The target is a response regulator receiver protein from Ectothiorhodospiraceae, possibly a single domain of it, and the binder is a 91-residue minibinder. All structures and binding effects described here come from computation, not from experiment.

Target sequence: MHIHLDTTDLMTRVRLESRWRSAGATVTSGDGAERPDLVVIDLAARDVDTVATWRERCPDAAILAFGPHVEGAMLKAARQAGADEVVVRGKVADRVSRRIEGSAAP

Starting binder sequence: SREEERKRLNLFRQMFINVMVHMYGLSEEEAERDFEDFLEFHGFRRIMKLIERVYEEAGGDEDKFDDGLLKMLMKLVERFMRAKGIKPLNQ

In silico complex, binder last:
């Protein structure tokens, strides 16, 4: 499973990449041009327009956004922009790990 | 259990590799070789006890464990790299 992580925070990148790579995923960030299976967007570092850009760039990918506060207006805006899920920061590692485990067939 | 210990060590190893690559500019291959030296530098049994302590302090909170593990690793890497006379890419 190929995950692309879009964040500007190095500690967030190291922590999430390590967790998901240890679970068996391929994780990219930065200017990757490949077709990821999942795009994970850090809304503390990016805005909702970034979600729309990823949806247009990668129409077949799942898109998950996470942020410090997931309130009704932000949740609605992110979903309208093309996110399939929006979660609070504390839940993103586990939510994505469950997707990896669900896709890891022997 | 030994399986759970292996999984925690594997996460710790991945964190080490990512720190060395992203913060010190090593290749993944170089970081993998350095991990054995890193364990020897601090003492393997001491590292395993520190990992266990972080796990116990997290109390089943996976996010707290990952945060605590990375914080501990960063301190240990800094000491290891300082002994080698190497500074991080961004200061």
């Amino acid at each position: 499973m190929h995950i692309h992580l879009d964040t500007t925070d190095l500690m967030t990148r190291v922590r999430l990449e390590s967790r998901w790579r240890s679970a068996g995923a391929t994780v990219t960030s930065g200017d990757g041009a490949e077709r990821p299976d999942l795009v994970v967007i850090d809304l503390a570092a990016r805005d909702v327009d970034t979600v729309a850009t990823w949806r247009e760039r990668c129409p077949d990918a799942a898109i998950l956004a996470f942020g410090p506060h997931v309130e009704g207006a932000m949740l609605k805006a992110a979903r309208q922009a093309g996110a399939d899920e929006v979660v609070v920061r504390g839940k993103v590692a586990d939510r994505v790990s469950r997707r990896i485990e669900g896709s890891a067939a022997p | 259990s030994r399986e759970e210990e292996r999984k925690r060590l594997n996460l710790f190893r991945q964190m080490f590799i990512n720190v060395m690559v992203h913060m010190y500019g090593l290749s993944e291959e170089e970081a993998e070789r350095d991990f054995e030296d890193f364990l020897e530098f601090h003492g393997f049994r001491r590292i395993m006890k520190l990992i266990e302590r972080v796990y116990e302090e997290a109390g089943g909170d996976e996010d707290k464990f990952d945060d605590g593990l990375l914080k501990m690793l960063m301190k240990l890497v800094e000491r290891f790299m300082r002994a080698k006379g190497i500074k991080p890419l961004n200061q």

The binder sits mainly against the helical target residues between L10 and S22. On binder helix 1, L11, Q14, M15 and N18 gather around target S18, H22 hydrogen-bonds to target E17, and M23 rests on target L10. On helix 4, D63 and D67 form salt bridges with target R15, and D66 with target R19. Binder L70 and M74 cover target M11, while E62 lies near the like-charged target D94.

Each variant is built on and compared with the reference, the best design up to that point. Residues belong to the binder unless marked as the target's.

## Variant 1

For L11Y+Q14K, predicted target affinity is far lower than the reference's. No reliable pose emerges. Previously, L11 lay against target S18 and R19, and Q14 against target S18, R21 and S22. Tyrosine may crowd its site, or lysine may repel the target arginines.

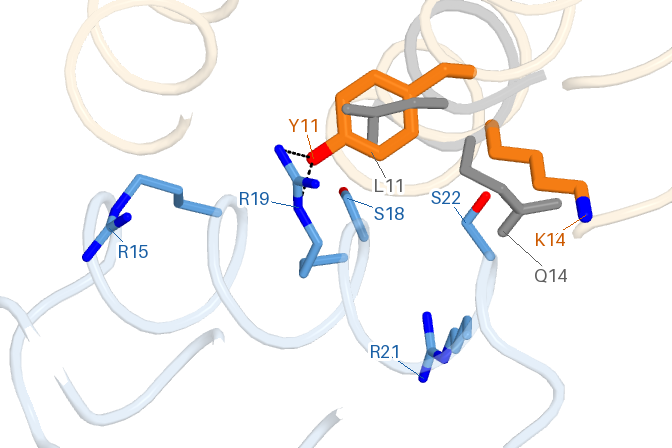
L11Y+Q14K near target S18, R19, R21 and S22, with old side chains gray, new ones orange and target residues blue. These views use one predicted model apiece and draw its polar contacts as dashes; some don't hold up in repeat predictions, and the text doesn't count them.

## Variant 2

The binder with H22Y+D63N is predicted to outbind the reference. Y22 keeps the hydrogen bond to target E17 and adds packing against target L10, R13 and E17, plausibly through its larger ring. N63 trades a salt bridge with target R15 for a hydrogen bond to the target G90 backbone. Either could be responsible, and both are carried forward.

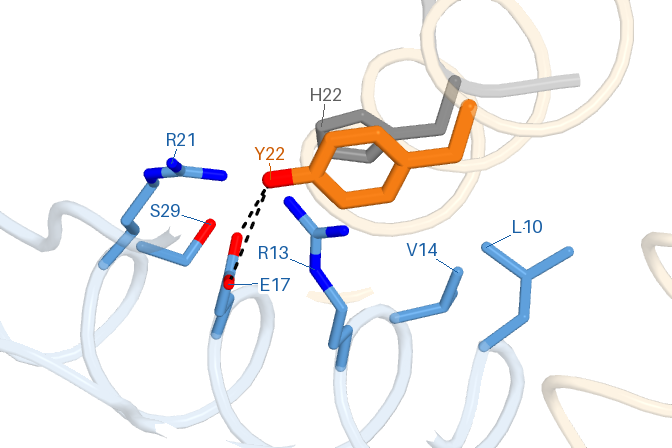
H22Y beside target L10, R13, V14 and E17.

## Variant 3

As modelled, L11Y+N18I+Y22F is a large loss for binding. The complex cannot be placed with confidence. Besides enlarging L11, the substitutions remove the polar groups through which N18 bonded to target S18 and R21, and Y22 to target E17.

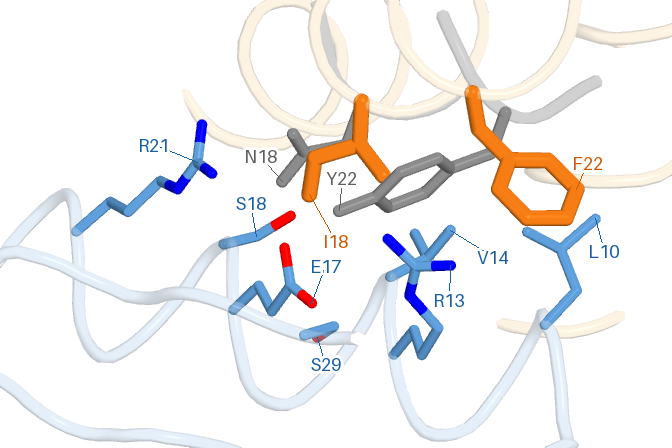
N18I and Y22F near target V14, E17, S18 and R21.

## Variant 4

Under D66N+D67K+L70Y, computed binding is much worse. No dependable pose is found. The aspartates that paired with target R19 and R15 are gone, lysine brings a potentially repulsive charge, and a bulkier ring replaces the leucine on target M11 and V14.

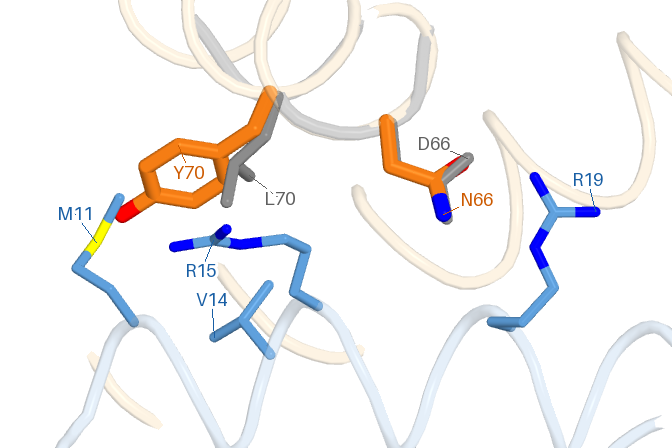
L70Y and D66N, laid onto the earlier design's pose, with target M11, V14, R15 and R19.

## Variant 5

Per the model, Q14G+F65Y+D67E probably lowers affinity sharply. Glycine gives up the glutamine's packing on target S18, R21 and S22, and may also loosen the helix. E67 keeps its charge but loses the salt bridge to target R15. Position 65 only grazes target R19 with either ring.

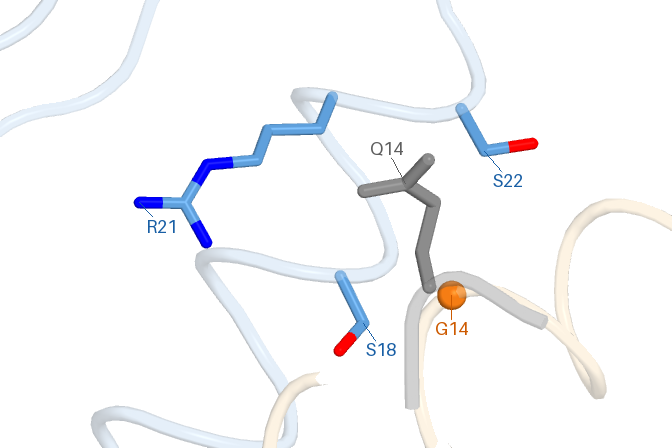
Q14G opposite target S18, R21 and S22.

## Variant 6

The L11V+N18E variant's predicted affinity is far below that of the reference. Its pose is uncertain. Valine may fall short of the leucine's contacts with target S18, R19 and S22, while glutamate replaces a neutral hydrogen-bonding group with an acid near target E17.

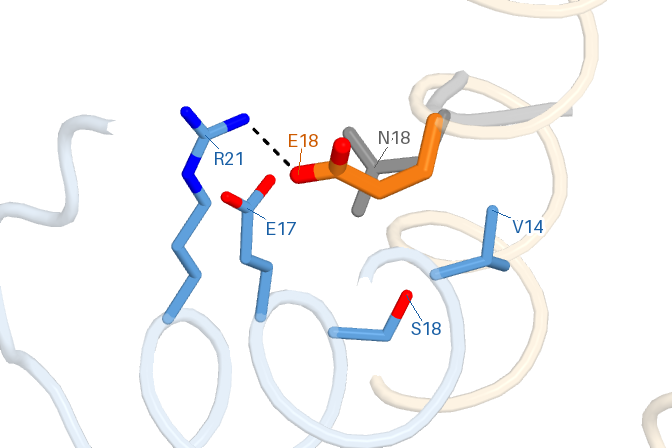
N18E among target V14, E17, S18 and R21.

## Variant 7

For L70Y alone, computed affinity is much lower than the reference's. Tyrosine still touches target M11 and V14 and also reaches target R15, but L11 loses contact with target S22. The ring may shift the binder on a patch better suited to leucine. This substitution could by itself account for the result of variant 4.

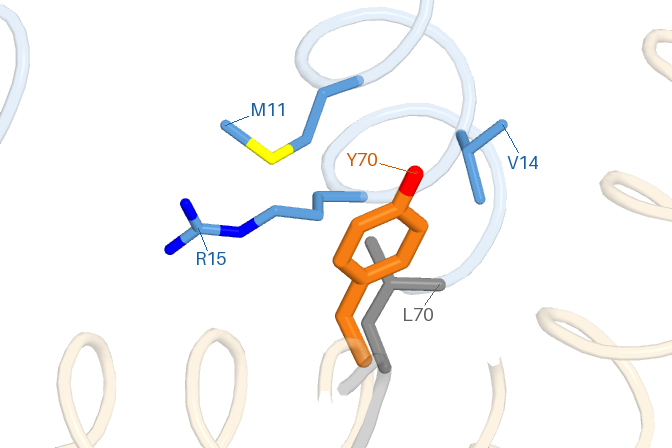
L70Y against target M11, V14 and R15.

## Variant 8

The binder with M15Q+D37K+E62S is expected to bind better than the reference. S62 hydrogen-bonds to target D94, where glutamate had placed a like charge, so relief of repulsion is a plausible cause, though it is not isolated. Q15 still packs on target S18 but loses a backbone hydrogen bond to it. Position 37, on helix 2, makes no lasting contact before or after. All three are carried forward.

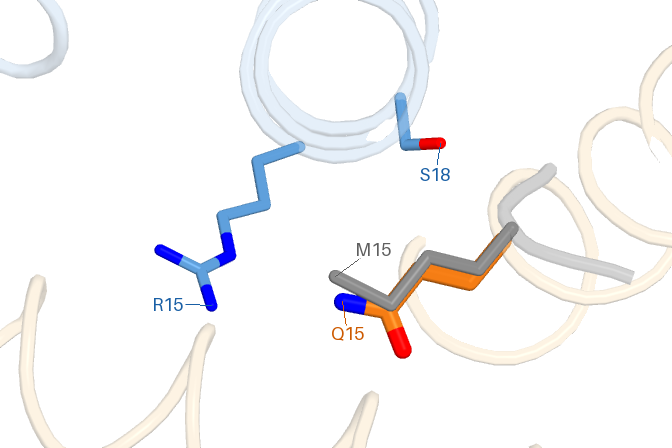
M15Q next to target R15 and S18.

## Variant 9

In the prediction, L11A+S62N is a heavy loss for binding. N62 preserves the hydrogen bond to target D94 and adds packing on target R19. Alanine, however, leaves target S18 and R19 and only brushes target S22, making the missing leucine the likelier cause.

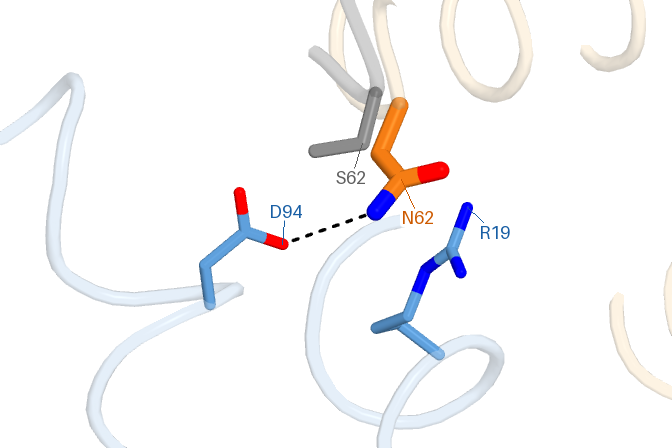
S62N with target R19 and D94.

## Variant 10

Under N10T+Q14N, predicted binding is worse. Position 10 scarcely meets target S22 in either form. N14 forms hydrogen bonds with target S18 and S22 but no longer packs on target R21 or S22, suggesting that the glutamine's extra length matters.

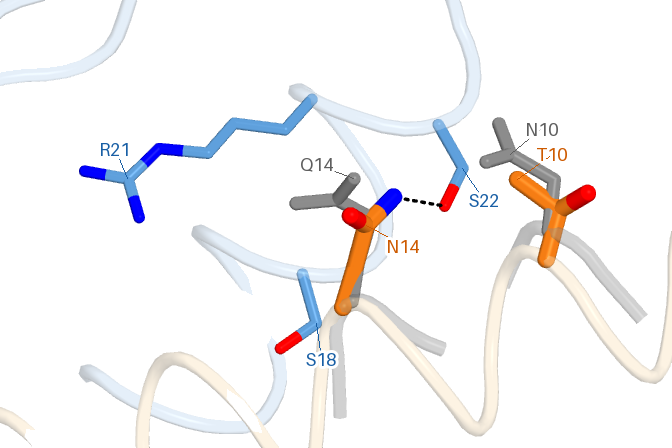
Q14N and N10T facing target S18, R21 and S22.

## Variant 11

Per the model, V21R probably boosts affinity. Valine made no consistent target contact, whereas arginine reaches target E17 and forms a salt bridge. That pairing appears to outweigh the nearby positive charge of target R21. Binder N18 loses its hydrogen bond to target R21 but gains packing on target E17. V21R is carried forward.

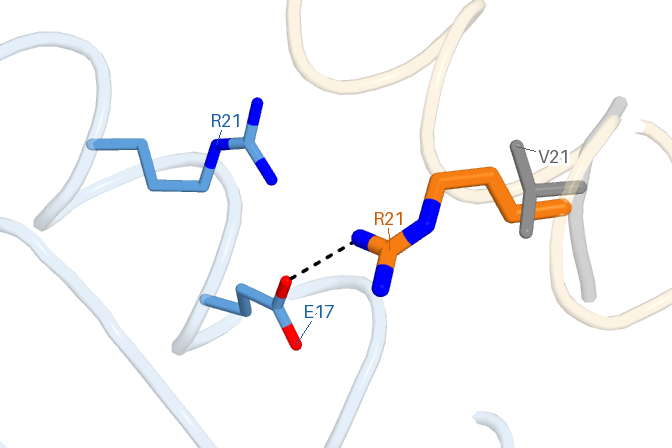
Binder V21R near target E17 and R21.

## Variant 12

The Q14E+D66Q variant's modelled affinity is much lower than the reference's. E14 retains its packing and gains a salt bridge to target R21. Q66 loses the salt bridge to target R19, although it bonds to the target R15 backbone. Binder L11, N18 and Y22 each shed some packing, hinting that the new charge pair does not compensate for a disturbed fit.

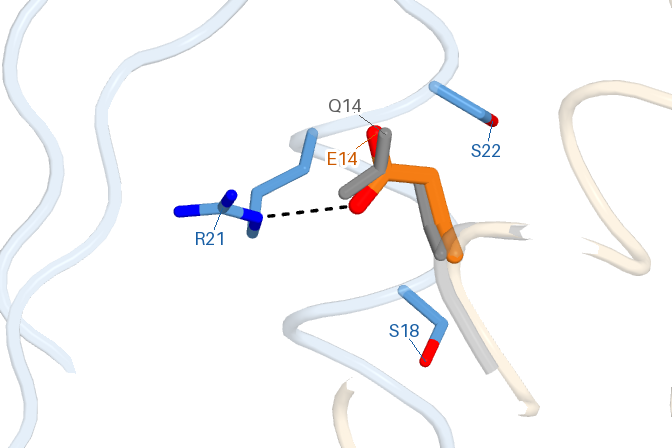
Q14E alongside target S18, R21 and S22.

## Variant 13

For R21E+E28L+L70V, expected affinity is far lower than the reference's. No credible pose results. Binder position 21 now presents an acid to target E17, E28 on helix 2 forfeits its salt bridge to target R21, and valine offers less surface to target M11 and V14. Their effects cannot be separated.

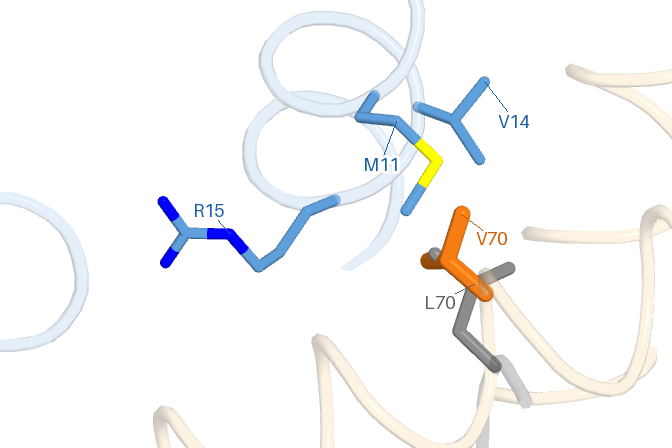
L70V by target M11, V14 and R15.

## Variant 14

The binder with D67F roughly matches the reference in predicted binding. Packing against target R15 replaces the salt bridge to it. An aromatic ring can lie along an arginine side chain, which may offset the lost charge pair. The reference keeps D67.

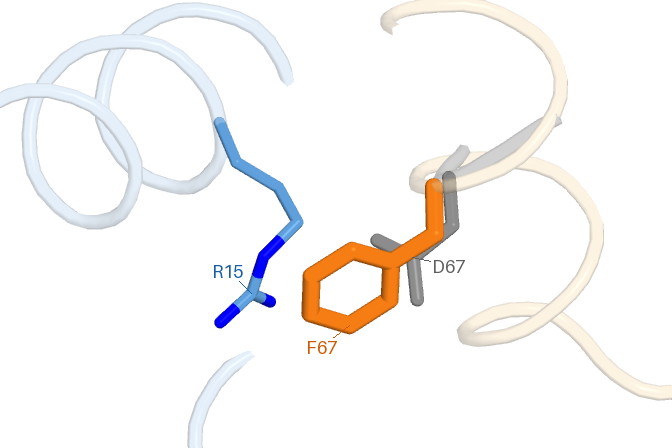
D67F at target R15.

## Variant 15

As computed, L11S+E28Y+F65V is a major loss for binding. Serine retains only a glancing contact with target S22, Y28 loses the salt bridge to target R21, and V65 drops a marginal contact with target R19. New hydrogen bonds from S62 to target R19 apparently do not make up the difference.

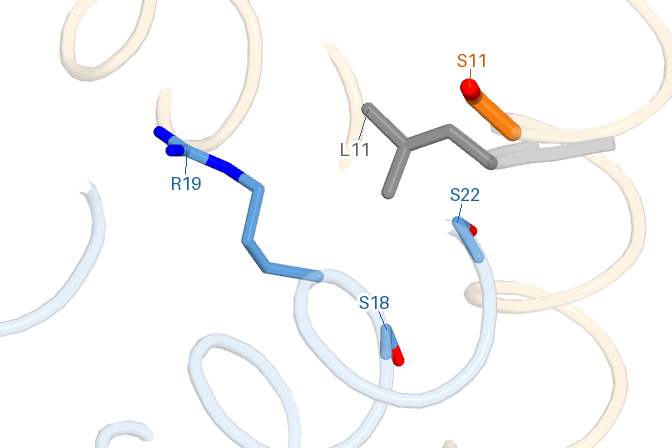
L11S across from target S18, R19 and S22.

## Variant 16

Under R21K+Y22L, predicted binding is essentially unaffected. K21 loses the salt bridge to target E17, L22 packs only on target R13, and E28 no longer pairs with target R21. Meanwhile, N18 exchanges its hydrogen bond to target S18 for bonds to target E17, R21 and the R13 backbone. This may compensate, but the contacts do not fully explain the tie. Neither substitution is kept.

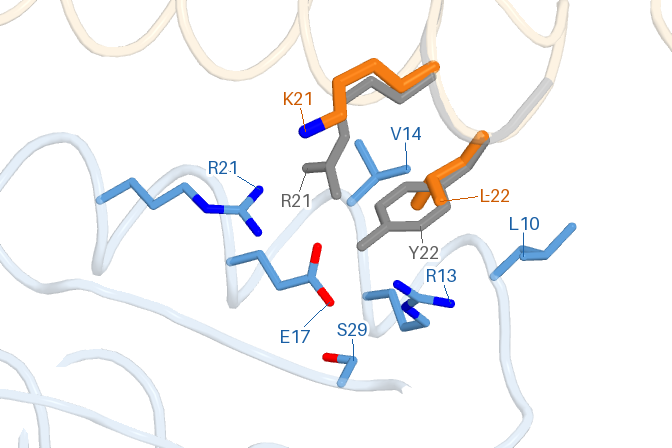
Y22L and R21K around target L10, R13, V14, E17 and R21.

## Final design

The best design overall is variant 11, which carries M15Q+V21R+H22Y+D37K+E62S+D63N relative to the start. It is predicted to bind far better than the starting design, with a confidently modelled interface.

Final binder sequence: SREEERKRLNLFRQQFINVMRYMYGLSEEEAERDFEKFLEFHGFRRIMKLIERVYEEAGGDSNKFDDGLLKMLMKLVERFMRAKGIKPLNQ

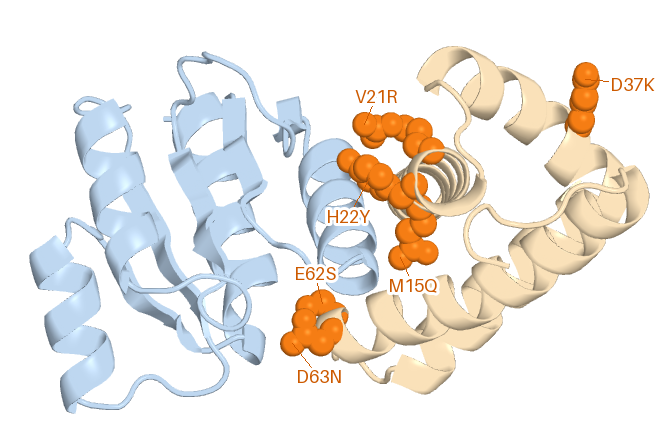
The final complex, with the target pale blue, the binder pale orange and side chains that differ from the start as orange spheres.

## What the target wants

The predictions favor leucine at binder position 70, over target M11 and V14, and at position 11, against target S18, R19 and S22. They also favor the neutral amides Q14 and N18 around target S18. Every variant altering one of these positions fares worse, although only L70Y is tested alone.

Near target E17, the favored residues are arginine at binder position 21 and tyrosine at 22, with the lysine and leucine pair doing about as well. The best design also has uncharged hydrogen-bonding residues at 62 and 63, facing target D94 and G90. Acids at binder positions 66 and 28, paired with target R19 and R21, appear worth keeping, though the latter bridge is not indispensable. Target R15 accepts either aspartate or phenylalanine at position 67.

The predictions argue against resizing either leucine, shortening Q14, or placing acids beside target E17 or D94. An added contact is not enough if the surrounding packing suffers.